The target is a PH domain-containing protein.

Target sequence: METETAAADQEPRPVVDGPVFEVSDRRSSITVDGTGVIFRLDDETAEFDWPEIGAVETNTPRFGRRLSVSVYTTSRRSYDVHIEAPSRSLLKQWVTDLDTALDSYFEDTKTTD

Starting minibinder sequence: SKEVKKLIEYFKRELEEAETRGFIIFALLEAFNAAIELKRAGKDEDAYKLMDFALEQYKKYAGKEIKLLGAINRAIEAFKGTKYEEILKEILNQ

Predicted structure:
Amino acid sequence: METETAAADQEPRPVVDGPVFEVSDRRSSITVDGTGVIFRLDDETAEFDWPEIGAVETNTPRFGRRLSVSVYTTSRRSYDVHIEAPSRSLLKQWVTDLDTALDSYFEDTKTTD
Amino acid sequence: SKEVKKLIEYFKRELEEAETRGFIIFALLEAFNAAIELKRAGKDEDAYKLMDFALEQYKKYAGKEIKLLGAINRAIEAFKGTKYEEILKEILNQ
Repeated sequence: METETAAADQEPRPVVDGPVFEVSDRRSSITVDGTGVIFRLDDETAEFDWPEIGAVETNTPRFGRRLSVSVYTTSRRSYDVHIEAPSRSLLKQWVTDLDTALDSYFEDTKTTD
Repeated sequence: SKEVKKLIEYFKRELEEAETRGFIIFALLEAFNAAIELKRAGKDEDAYKLMDFALEQYKKYAGKEIKLLGAINRAIEAFKGTKYEEILKEILNQ
């Protein structure tokens, strides 16, 4: 049993320059920052650094307020988190903010010749 | 060439037979990577044929919901100076 990140709860995120996306409900959360993507469910945490992420997919239902985010790794595995927004309008804002954060960190992974 | 035709047929089968969303996404990533490898190997004509296919499939399956994070940037670098450079940059800005 290895406890990690819990010992650093005073700092909400590793120090990164750039936008941070973080949303939660009672049991779950997602964090997107310069280091990568973190899924939490209850006491469990899954951390994905940007180099190990091949793709990120967002999904919202036709009805309801659930944000679903899937990470597809370079090792051909997929992981999901589901987070309930307080309202459909906030869900829409979450989707927009998530898309913006992903685009900005995608830009950071660019290389020059 | 016969090699790129076989690759395209392989990716078509993978996409048509995909049982999950994950298999579709991994097949798209592989198609872009294969086009990049062909371009880096100097096999420009084959690279362009596969890139045309990969872009068509990305448009069909991916939409705004999926970000192929590193693959598009690597493709832009490999296809610099070709018409694909601008097409790929537009995908990043969609």

All structures and binding changes described here come from computational predictions, not from measurements.

## Trial 1: I72M

The starting design is the first parent, and its Ile72, in helix 4, becomes a more flexible methionine. This parent cannot be placed reliably on the target, so Ile72 has no known partners. Predicted binding is essentially unchanged. The variant's placement is just as uncertain, and the parent stays.

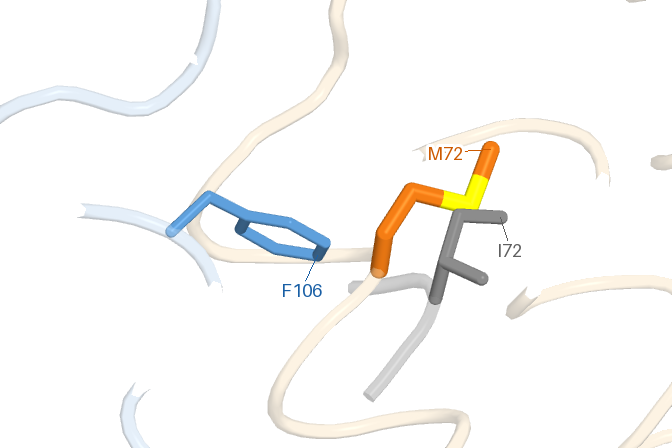
I72M near target Phe106, with the old side chain in gray, the new one in orange and the target residue in blue. Only one of the repeated predictions is pictured each time, with dashes for its possible hydrogen bonds; some don't hold up in repeat predictions, and the text doesn't count them.

## Trial 2: N73R

Next along helix 4, binder Asn73, also without assignable contacts, becomes a long, positively charged arginine. There is no appreciable predicted gain or loss. The added charge does not settle the binder onto a site, and the mutation is dropped.

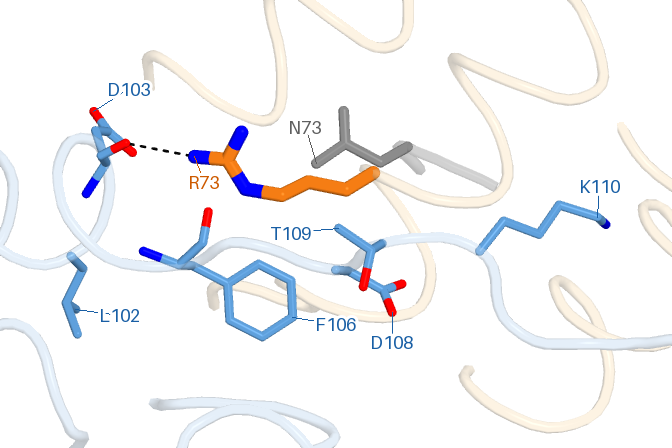
N73R with target residues including Asp103, Phe106 and Asp108.

## Trial 3: F26P

Proline replaces Phe26 in the binder's helix 2, where the parent's contacts are likewise undefined. Predicted affinity decreases. Proline removes the aromatic ring and can strain a helix, but without a dependable complex neither explanation can be confirmed.

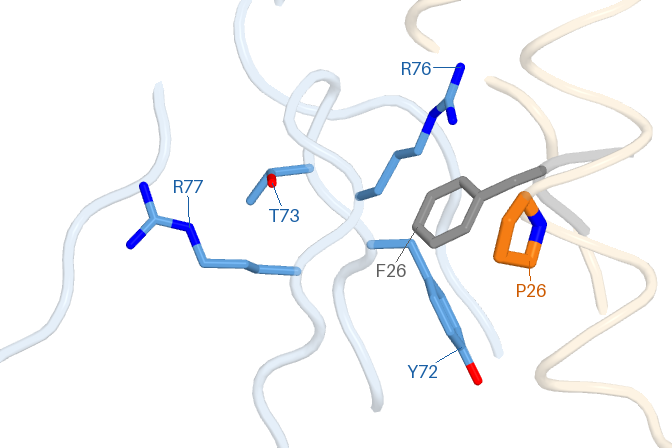
F26P with target Tyr72, Thr73, Arg76 and Arg77.

## Trial 4: F26A

The same binder phenylalanine is trimmed to alanine. This is predicted to diminish binding, and the docking remains uncertain. Alanine suits helices well, which suggests that losing the large side chain has a cost apart from any backbone strain.

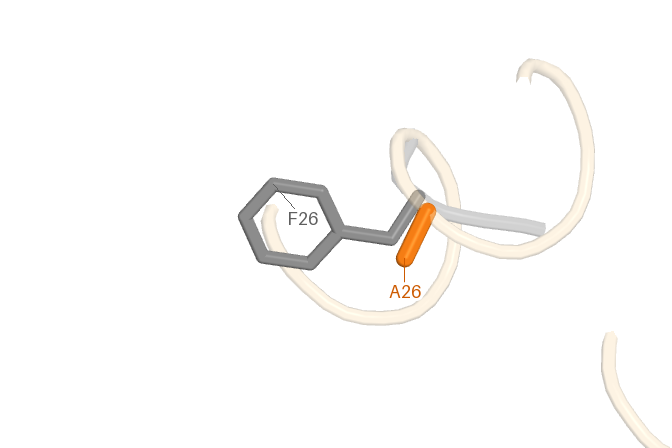
F26A, with the old binder overlaid on the new pose and no target residue near enough to draw.

## Trial 5: F26Y

Binder Phe26 now becomes tyrosine, which keeps the ring and adds a hydroxyl. The variant is expected to be a weaker binder. No trustworthy contacts explain why, though it seems that an aromatic ring alone is not enough. Phe26 stays.

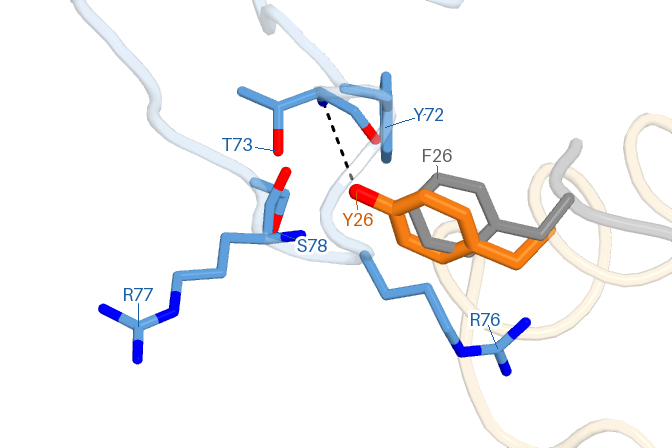
F26Y beside target Tyr72, Thr73, Arg76, Arg77 and Ser78.

## Trial 6: N73K

Binder Asn73, still without defined partners, is exchanged for lysine. Predicted affinity holds about level, and no clear binding mode emerges. Neither positive residue tried here makes a difference to this parent, so asparagine remains.

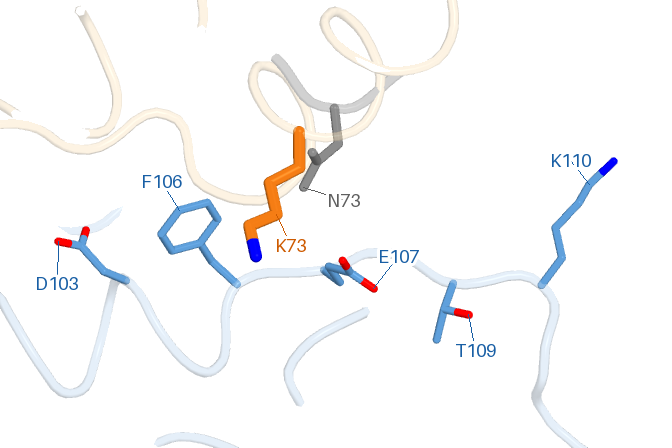
N73K with target residues including Asp103, Phe106 and Glu107.

## Trial 7: K67L

Lys67, a binder loop residue whose contacts cannot be assigned, becomes a nonpolar leucine. Predicted binding is reduced, and the mutation is discarded. The lost charge may matter, but the modelled complex is too uncertain to say.

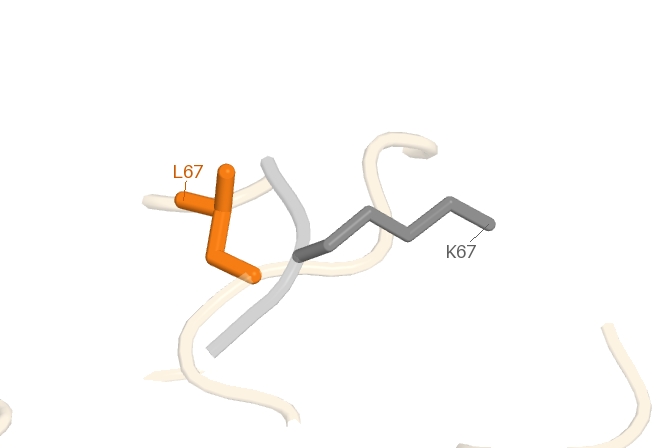
K67L, with the old binder superimposed on the new pose and no target residue within drawing distance.

## Trial 8: I66V

In the same loop, binder Ile66, with no established partners, is shortened by one carbon to valine. Predicted binding is greatly improved, and this variant becomes the parent.

The binder now has a defined position, with Val66 resting against Glu57 on a target strand. Both isoleucine and valine are beta-branched and favor an extended backbone, so the likely difference is size: valine may let the loop lie more snugly along the strand.

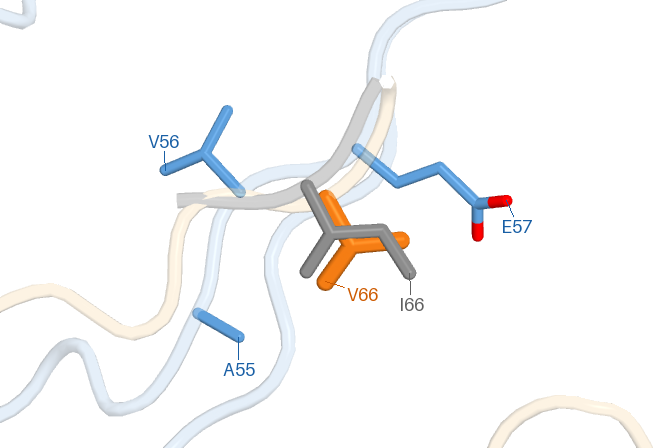
I66V beside target Ala55, Val56 and Glu57.

## Trial 9: L68M

Binder Leu68, a loop residue that only grazes target Gly54 and Ala55, becomes methionine. The result is a predicted gain, and L68M is carried forward with I66V.

Met68 brushes the same two residues and also reaches Phe106 on a target helix. An unbranched, flexible side chain may fit better between strand and helix, although such light contacts offer only a partial explanation.

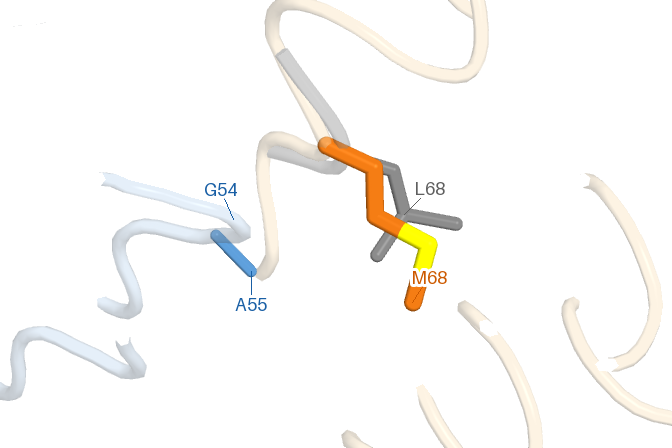
L68M next to target Gly54 and Ala55.

## Trial 10: E65P

Proline replaces binder Glu65, a loop residue whose backbone hydrogen bonds to the backbone of target Thr58. Predicted affinity decreases, so the parent stays.

Pro65 keeps that hydrogen bond, and the contacts therefore do not explain the loss. The rigid ring may restrict the loop, or the glutamate's charge may contribute indirectly.

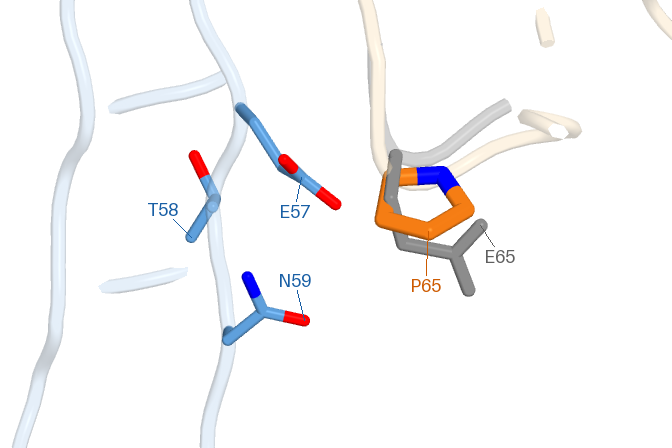
E65P alongside target Glu57, Thr58 and Asn59.

## Trial 11: F26N

In the current parent, binder Phe26 nestles against target Tyr72, Arg76 and Arg77. Changing it to the small, polar asparagine gives a large predicted loss, and the mutation is rejected.

Asn26 retains only the Arg76 contact. Binder Phe23 now also leans on that arginine, without making up the difference. A tyrosine ring and the long stems of arginines offer a broad surface, which phenylalanine probably covers far better than a short amide does.

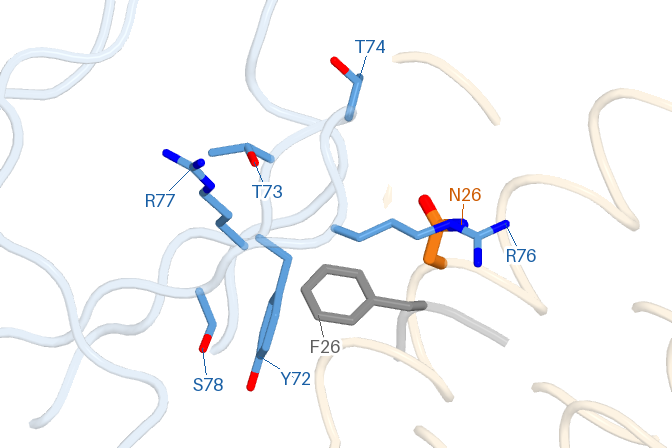
F26N with target residues including Tyr72, Arg76 and Arg77.

## Trial 12: L29F

One turn along helix 2, binder Leu29 sits against target Gly54 and is enlarged to phenylalanine. The variant is expected to be a much weaker binder, so leucine stays.

Phe29 makes no consistent contact with the target. Because glycine has no side chain, leucine lies directly on the target's backbone, where a rigid ring may not fit. More hydrophobic bulk does not guarantee more contact.

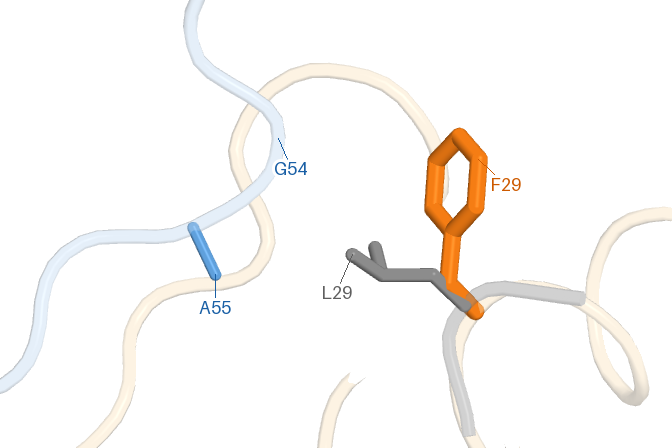
L29F near target Gly54 and Ala55.

## Trial 13: G22P

Binder Gly22, early in helix 2, makes only glancing contact with target Tyr72 and Ser78. Replacing it with proline is predicted to boost binding, and G22P joins I66V/L68M in the parent.

Pro22 rests fully against both target residues. Its ring probably fills space that glycine leaves empty, and it may also stiffen the backbone. Proline is generally much easier to accommodate in a helix's first turn than farther in, where the missing amide hydrogen breaks the helical bonding pattern.

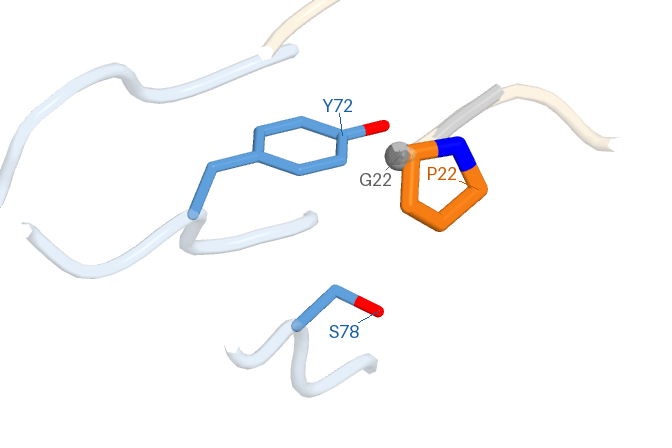
G22P with target Tyr72 and Ser78.

## Trial 14: V66I

Binder Val66, which lies against target Glu57, is returned to isoleucine, now with Pro22 and Met68 present. Predicted binding is sharply reduced, and valine is retained.

Ile66 touches the same glutamate, so no lost partner accounts for the result. It agrees with trial 8, however, and together they suggest a fit tight enough for one extra carbon to disturb.

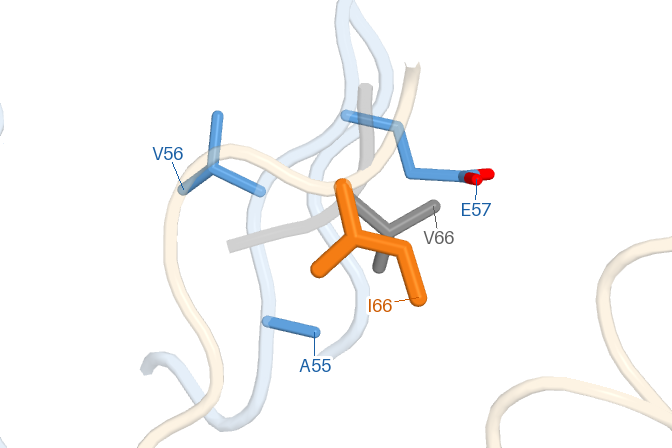
V66I beside target Ala55, Val56 and Glu57.

## Trial 15: R21N

Binder Arg21, in helix 2, forms a salt bridge with target Glu57 and is changed to asparagine. Predicted affinity decreases steeply, and the parent stays.

The variant can no longer be placed reliably on the target. Asparagine is short and neutral and cannot supply the ion pair, which probably helps hold helix 2 over the strand that the binder's loop also contacts.

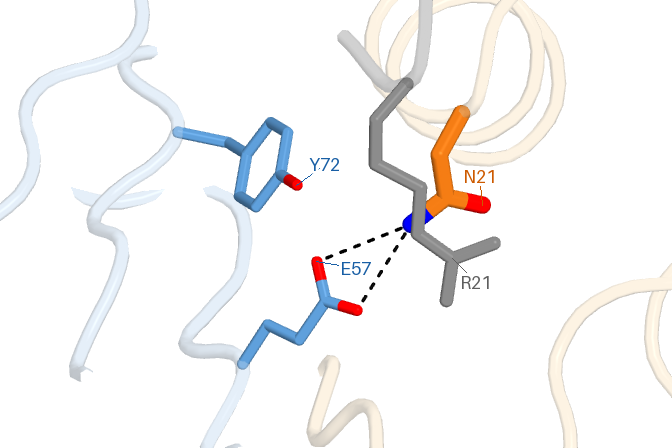
R21N with target Glu57 and Tyr72.

## Trial 16: F26K

Lysine replaces binder Phe26, which still covers target Tyr72, Arg76 and Arg77. A large predicted loss follows, and the mutation is dropped.

The binding mode becomes uncertain again. Lysine lacks a flat face and would bring positive charge near the target's arginines. Since every replacement tried here fares worse, tyrosine included, the site appears to prefer a large ring with no polar group.

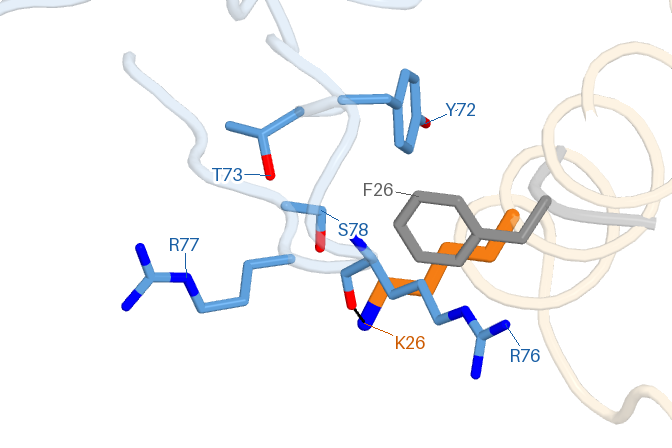
F26K with target residues including Tyr72, Arg76 and Arg77.

## Trial 17: K67L

Binder Lys67 is again changed to leucine, this time in a parent with defined contacts. Its backbone hydrogen bonds to that of target Val56, while it lies against target Asp99 and Leu102 and forms a salt bridge with Asp103. The mutation is predicted to diminish binding greatly, so lysine stays.

Leu67 preserves the backbone bond and the Leu102 contact but loses both aspartates. Lysine likely suits this spot because it offers a nonpolar stem to the target's leucine and a positive tip to the acidic surface beside it.

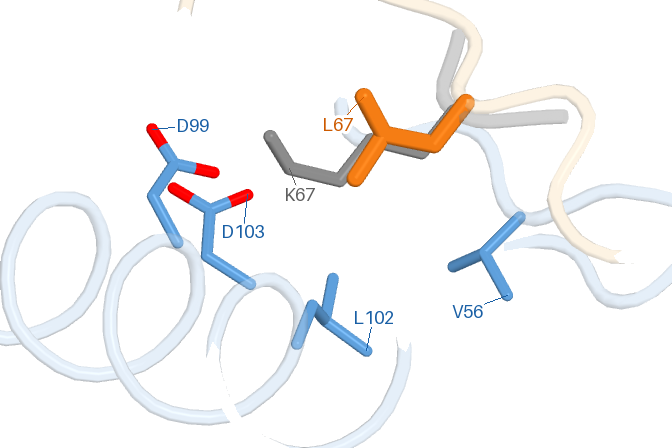
K67L among target Val56, Asp99, Leu102 and Asp103.

## Trial 18: L69R

Binder Leu69, at the start of helix 4, is tucked against target Trp50 and Phe106 and becomes arginine. Predicted binding is about unchanged, and the parent is kept.

Arg69 gives up Trp50 but still touches target Phe106, hydrogen bonds to its backbone, and lies against target Asp103 in a salt bridge. Meanwhile, binder Lys67 gains contact with Phe106 and binder Leu92 loses it. The new polar interactions seem to roughly offset the lost hydrophobic ones.

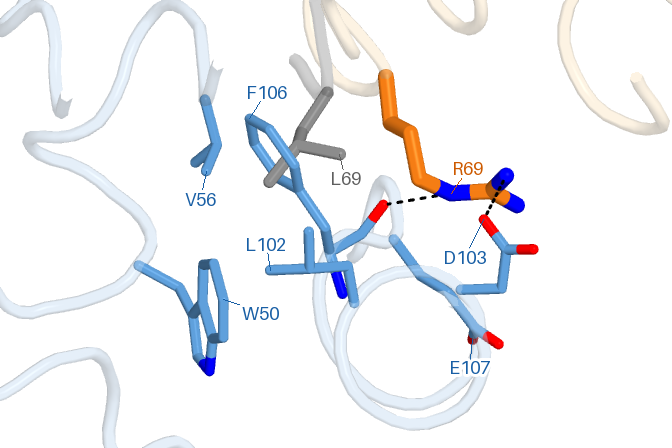
L69R with target residues including Trp50, Asp103 and Phe106.

## The final design

The best design is G22P/I66V/L68M. It has a well-defined modelled interface and is expected to be a much stronger binder than the starting design.

Final sequence: SKEVKKLIEYFKRELEEAETRPFIIFALLEAFNAAIELKRAGKDEDAYKLMDFALEQYKKYAGKEVKMLGAINRAIEAFKGTKYEEILKEILNQ

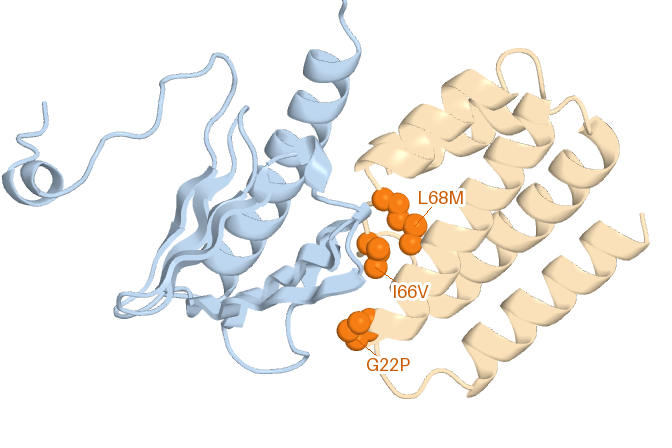
The whole final complex, with the target in pale blue, the binder in pale orange and the side chains changed by G22P/I66V/L68M as orange spheres.

## What this target wants from a binder

The predictions favor a binder loop running along the target strand from Gly54 to Thr58, with backbone hydrogen bonds from binder Glu65 to target Thr58 and from binder Lys67 to target Val56. Within that loop, position 66 prefers compact valine, position 67 a long, positive side chain that reaches target Asp103, and position 68 methionine over leucine.

On the binder's helix 2, they favor arginine at 21 for target Glu57, proline at 22 for target Tyr72 and Ser78, phenylalanine at 26 for target Tyr72, Arg76 and Arg77, and leucine at 29 for target Gly54. Binder Ile25 also touches target Tyr72, and binder Glu30 pairs with target Arg76, though neither is tested by mutation.

Binder Leu69, Asn73 and Leu92 gather around target Phe106, and position 69 accepts leucine or arginine about equally. The neutral results at binder positions 72 and 73 come from a parent with no settled placement, so they say little about tolerance in the final interface.

In the binder, the predictions argue against extra bulk at 29 or 66, removing the positive charge at 21 or 67, proline at 65, and replacing Phe26. They favor small, close-fitting adjustments that leave the salt bridges and the aromatic contact intact.